# Editing a minibinder against 8-oxo-dGTP diphosphatase

The target is 8-oxo-dGTP diphosphatase: MVSLSLLAVRAFIKNDKGEILIIKRSATCKTNPLRWELPGGKVNLGEPIEEALKREVKEETGLDINPDGILGVAEQELTIFKAIHIIIECSAKGRLRLSGEHEAYAWVKPGDLRYYELTDWFQNFLSKL

The starting minibinder is: MITLVDMMRELVRQGDWEGVKQLAAVYVLNPELDGGASLDDLTPEERRIVERAMRKVREARAQ

Computed backbone of the complex, before any changes:
Amino acid sequence: MVSLSLLAVRAFIKNDKGEILIIKRSATCKTNPLRWELPGGKVNLGEPIEEALKREVKEETGLDINPDGILGVAEQELTIFKAIHIIIECSAKGRLRLSGEHEAYAWVKPGDLRYYELTDWFQNFLSKL
Amino acid sequence: MITLVDMMRELVRQGDWEGVKQLAAVYVLNPELDGGASLDDLTPEERRIVERAMRKVREARAQ
Repeated sequence: MVSLSLLAVRAFIKNDKGEILIIKRSATCKTNPLRWELPGGKVNLGEPIEEALKREVKEETGLDINPDGILGVAEQELTIFKAIHIIIECSAKGRLRLSGEHEAYAWVKPGDLRYYELTDWFQNFLSKL
Repeated sequence: MITLVDMMRELVRQGDWEGVKQLAAVYVLNPELDGGASLDDLTPEERRIVERAMRKVREARAQ
């Protein structure tokens, strides 16, 4: 049997200073608790990728994004599946307000991302750049 | 709207062959994603690269 794959989309949001938005997973998350990640989440069955990205980012951060194009792909090994994360470069508008699923946010210069405890898939993505 | 095929085209143009392979797997395994987006917008060269990646995914699944 072929392993099941999950599809997730992630917003690489840059501000006018060239900083990237990262958000910190809550302590109660099953995977990567307290690790920093890009906003985003699972794509629902039958849902267009761009709509999934806008929905997840809005739910998690309150921001309205304008996707620009793919930046890359990262894999995440889970116990019984593999997750594929599509990383999409975006701009954003609005006032940032986190949902209860994340406990902190930061705008970080790309060179400083290495100082954060990132999720496994996000660390994997950065290693390929 | 950015579709999965649009993303594969961009990865081909960037020379990111591993990324093309990974998205080809998503495309093959999720045929209804993005409403079944067509390969027709690809140039012949882009299409050949994408279809080769898709064929490799299908062959791996058959094993």

All structures and effects on binding here come from a prediction model, not from laboratory measurements.

Step 1. Versus the parent (the best design so far, here the starting one), E45K is predicted to bind about equally well. This position in the binder's helix 3 makes no lasting target contact with either charge. Elsewhere, the binder's E18 comes near the target's similarly charged E75, at no apparent net cost. The edit is not kept.

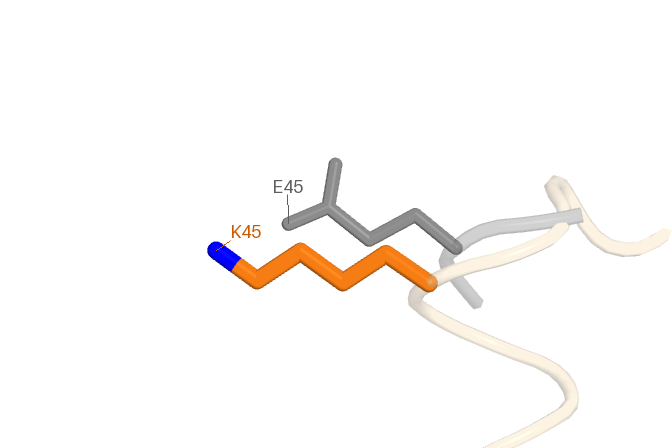
E45K, with the old side chain gray and the new one orange; target residues, blue in close-ups, are too distant to appear here. Each close-up shows one of several predicted models, with close polar atoms joined by dashes; the discussion ignores those that don't recur across predictions.

Step 2. D34Y is expected to make the binder inferior to the parent. D34, in a binder loop, rests against the target's I49 and hydrogen-bonds to its backbone. Tyrosine may be too bulky for that close approach, though the variant cannot be placed reliably on the target. D34 stays.

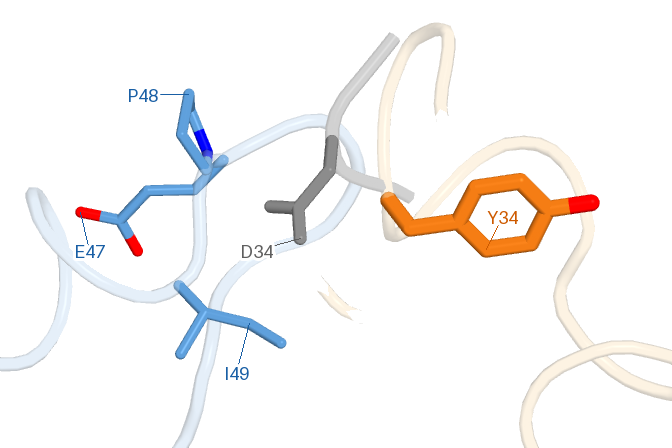
D34Y beside the target's E47, P48 and I49.

Step 3. The D34N variant is much like the parent in predicted binding. Asparagine has aspartate's size and can still hydrogen-bond, which suggests that shape matters more than charge next to the target's I49. Its placement is uncertain, however, so the bond may not survive. The parent is unchanged.

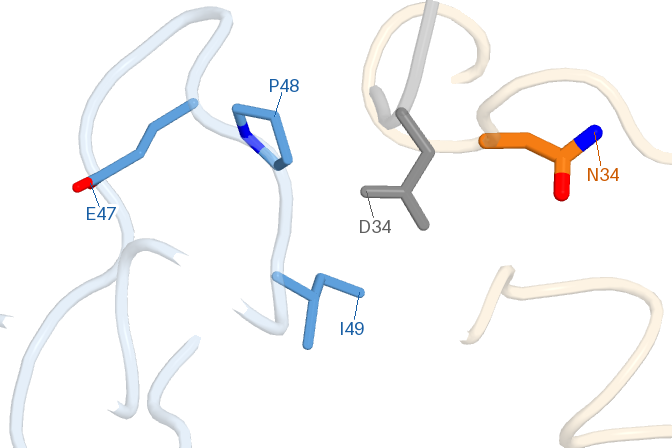
D34N beside the target's E47, P48 and I49.

Step 4. L23A yields a binder predicted to grip the target less firmly than the parent. L23 reaches from helix 2 to the target's V73 and I86, both hydrophobic strand residues. Alanine is probably too short to cover them, and the variant has no dependable bound structure. L23 stays.

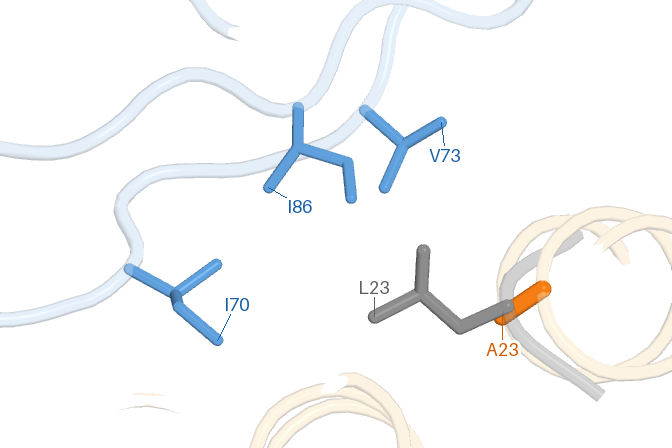
L23A with the target's I70, V73 and I86.

Step 5. Versus the parent, Q22L is predicted to bind far better. Q22, in helix 2, lies against the target's V73 and E75 and hydrogen-bonds to the latter. Leucine gives up the bond but keeps both neighbours, while the binder's R61 leaves the target's V2. Covering the valine and the glutamate's carbon stem with a nonpolar group may be worth more than a hydrogen bond that water can also supply. This variant becomes the parent.

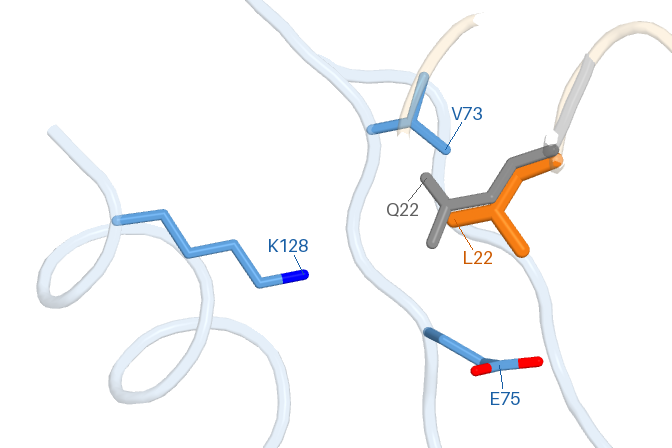
Q22L with the target's V73, E75 and K128.

Step 6. L23V is expected to make the binder far inferior to the parent. Valine is still hydrophobic, but it is shorter and branches next to the backbone, which suits a helix poorly. Taken with L23A, this suggests that the target's V73 and I86 need leucine's reach and shape, although no trustworthy pose confirms it. The edit is dropped.

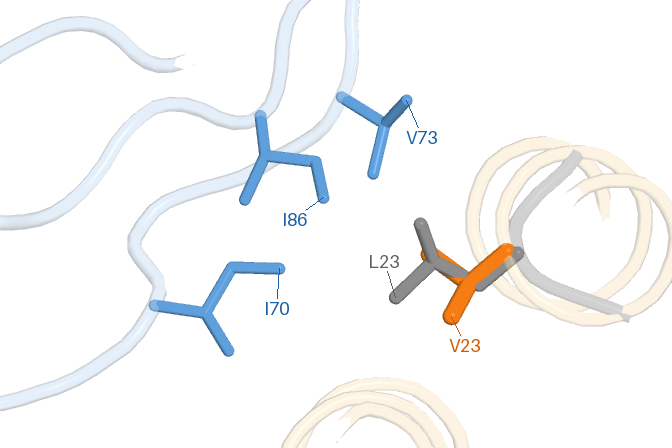
L23V laid onto the parent's pose, with the target's I70, V73 and I86.

Step 7. The I2H/E10S/D16L/V26M variant is predicted to be a far weaker binder than the parent. I2, in the opening loop, touches the target's P67 and makes a backbone hydrogen bond to its E50; histidine instead pairs backbone to backbone with the target's I49. In helix 1, serine only grazes the target's I70, where E10 sat snugly. Loop position 16 trades a faint contact with the target's G72 for one with L71, and M26 in helix 2 adds the target's S5 to L7 and I84. The binder shifts, bringing its E32 onto the target's L45 but losing packing at the target's I49, E50 and I88. No edit can be blamed alone, and none is kept.

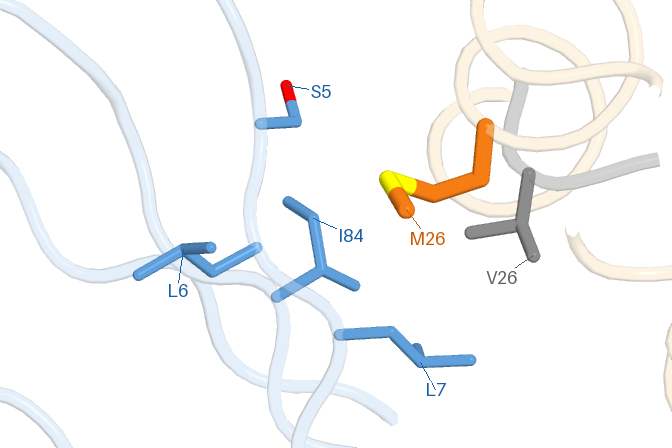
V26M with the target's S5, L6, L7 and I84.

Step 8. M1R/I2Q/E10R/Q14A yields a binder modelled to grip less firmly than the parent. R1 only brushes the target's P48 and E50, whereas M1 lay against the latter. Q2 keeps the backbone bond to the target's E50, adds another hydrogen bond to it, and moves from the target's P67 to G69. In helix 1, R10 still meets the target's I70, but A14 loses glutamine's bond to that residue's backbone. The pose changes, and the binder's M7 and L33 lose hydrophobic contacts, which may outweigh the new bond. The parent stands.

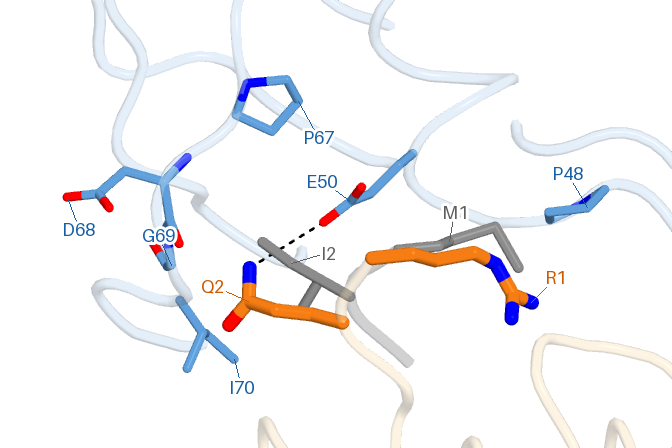
M1R/I2Q with target residues including P48, E50, P67 and G69.

Step 9. Versus the parent, L22A is computed to bind worse. Leucine's close fit against the target's V73 and E75 gives way to glancing contacts with those residues and I84. In this pose, nonpolar bulk seems useful here, and L22 stays.

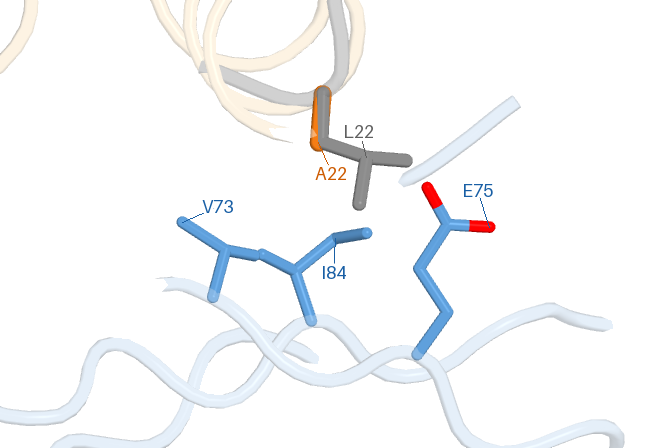
L22A with the target's V73, E75 and I84.

Step 10. I2Y/Q14W/D16V/D34M is expected to leave the binder far inferior to the parent. The original I2, Q14 and D34 hydrogen-bond to the target's E50, I70 and I49 respectively, while D16 skims its G72. Added bulk and lost polar groups could both hurt, but without a reliable pose or separate edits the cause stays open. The set is discarded.

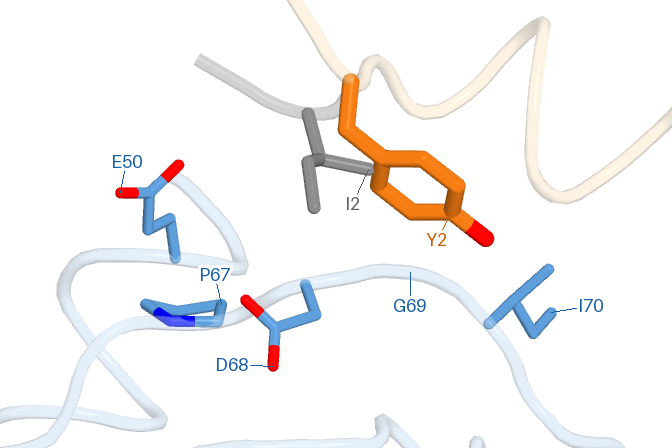
I2Y with the target's E50 and P67 through I70.

Step 11. The M7A variant is predicted to be a far weaker binder than the parent. M7 extends from helix 1 into a patch formed by the target's I49, I70, I86 and I88. Flexible methionine can mould itself to such branched side chains, whereas alanine probably leaves a gap. No convincing complex emerges, and the edit is dropped.

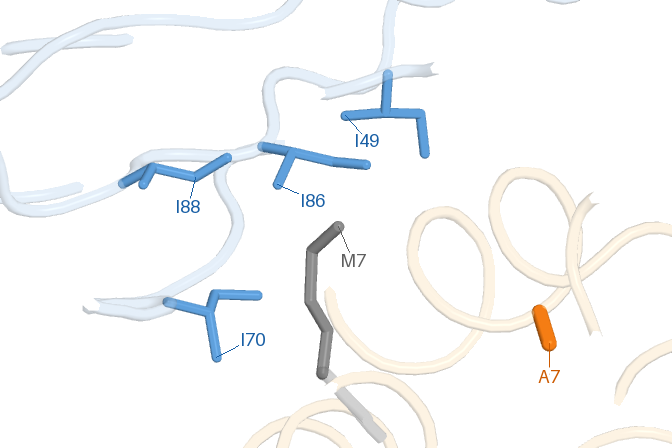
M7A laid onto the parent's pose, with the target's I49, I70, I86 and I88.

Step 12. N30Q yields a binder predicted to hold the target far less firmly than the parent. N30 sits in a binder loop with no persistent target contact, and the variant cannot be docked with confidence. The contacts do not explain the loss; perhaps asparagine helps shape the loop. N30 stays.

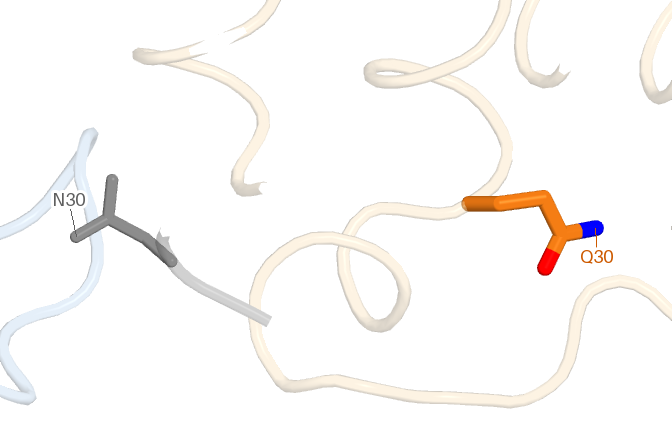
N30Q laid onto the parent's pose, with no target residue near enough to draw.

Step 13. Versus the parent, T3N/M7A/L22A/L29E is predicted to bind better, even though both alanine edits hurt on their own. Positions 3 and 29 previously made no steady contact. Now N3, in the opening loop, grazes the target's I49, and E29, in helix 2, hydrogen-bonds to the backbone of the target's S5. The binder resettles, with A7 against the target's I70 and I86, and A22 against its E75 and I84. The binder's I2 moves from the target's P67 to G69 and I70, its L11 moves from the target's I70 to G72, and its L33 leaves the target's I49. Small side chains may suit this new seating, with the glutamate securing it, but no edit can be credited alone. All four carry forward.

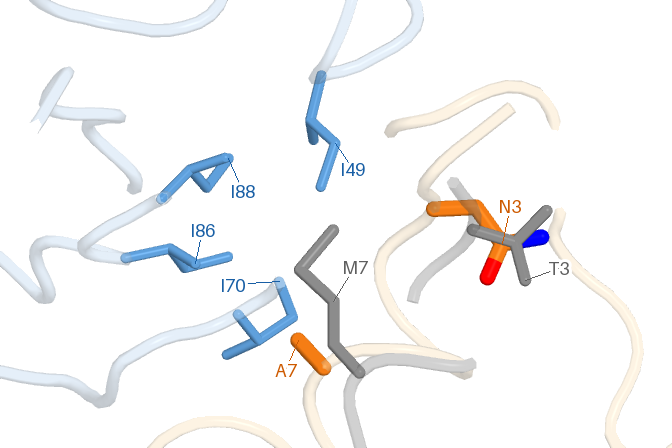
T3N/M7A with the target's I49, I70, I86 and I88.

Step 14. A24V is expected to make the binder superior to the parent. Neither residue at this helix 2 position holds a target contact, though the binder's I2 regains the target's P67. The benefit is presumably indirect, perhaps through packing within the binder. V24 is kept.

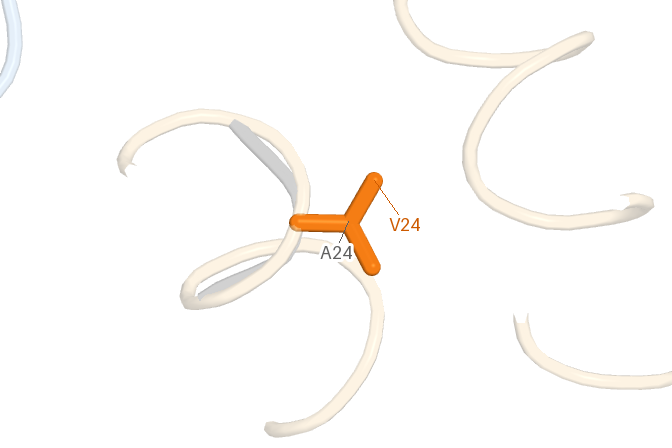
A24V, with no target residue near enough to draw.

Step 15. The D6A/E18D/E29Y/D34T variant is computed to be a weaker binder than the parent. Positions 6 and 18, in helices 1 and 2, skim the target's I70 and E75 as before. Y29 and T34, however, lose the hydrogen bonds to the target's backbone at S5 and I49. The binder's I2 trades the target's P67 for packing at E50 and I88, while its M1 and L33 slip off the target's E50 and V43. The lost bonds are a plausible cause, though the edits are not separated. The parent stands.

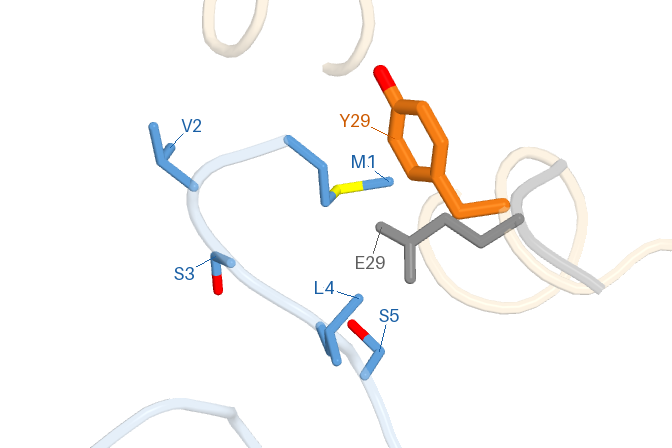
E29Y beside the target's M1 through S5.

Step 16. I2N/A7L/E10T/A22Y yields a binder predicted to grip far less firmly than the parent. N2 loses isoleucine's whole hold on the target's E50, P67, G69 and I70. T10 still meets the target's I70, and the larger L7 and Y22 add its I49 and V73 respectively. The binder's L4 gains the target's I49, its L11 leaves the target's G72 and V73 for I70, and its Q14 loses a bond to the target's L71 backbone. The extra bulk may disturb the seating, or the loosened opening loop may matter more. None of these edits is kept.

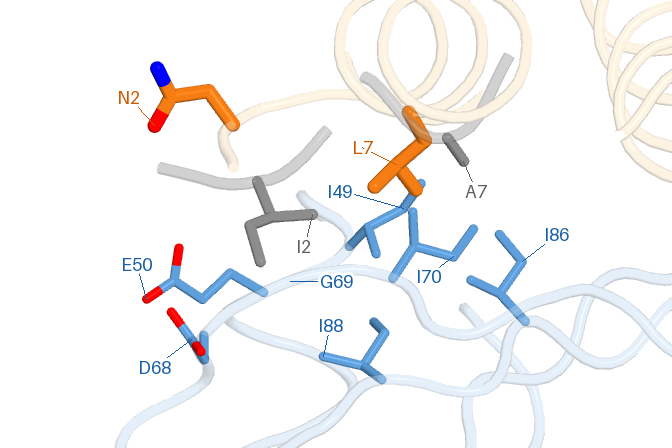
I2N/A7L with target residues including I49, E50, I70 and I86.

The best design is the one from step 14. It differs from the start by T3N/M7A/Q22A/A24V/L29E and is predicted to bind far better, with a confidently modelled interface.

Its sequence is: MINLVDAMRELVRQGDWEGVKALVAVYVENPELDGGASLDDLTPEERRIVERAMRKVREARAQ

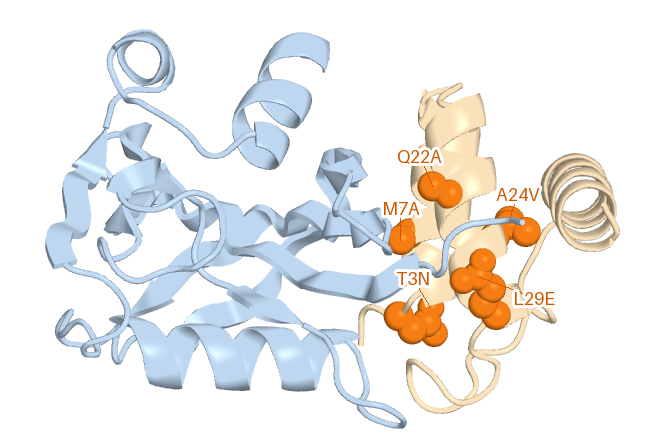
The final complex, with the target pale blue, the binder pale orange and the side chains that differ from the start as orange spheres.

For this target, the predictions favor nonpolar cover over its hydrophobic strands. That means leucine at binder position 23 against the target's V73 and I86, and isoleucine at position 2 along its P67, G69 and I70. The binder's L11 extends the cover to the target's G72, and its V26 and L33 extend it to the target's L7. Binder positions 7 and 22 depend on context: methionine and leucine beat alanine when changed singly, yet alanines serve in the shifted pose that comes with N3 and E29.

Around this core, the predictions favor polar side chains that bond to the target's backbone: the binder's Q14, E29 and D34 reach the target's L71, S5 and I49 respectively. The binder's D16 adds a salt bridge to the target's K128. The things to avoid in the binder are shortening L23, putting tyrosine at position 34 and, on weaker evidence from combined edits, replacing I2. Residues outside the interface also deserve care, since predicted binding favors asparagine over glutamine at position 30 and valine over alanine at position 24.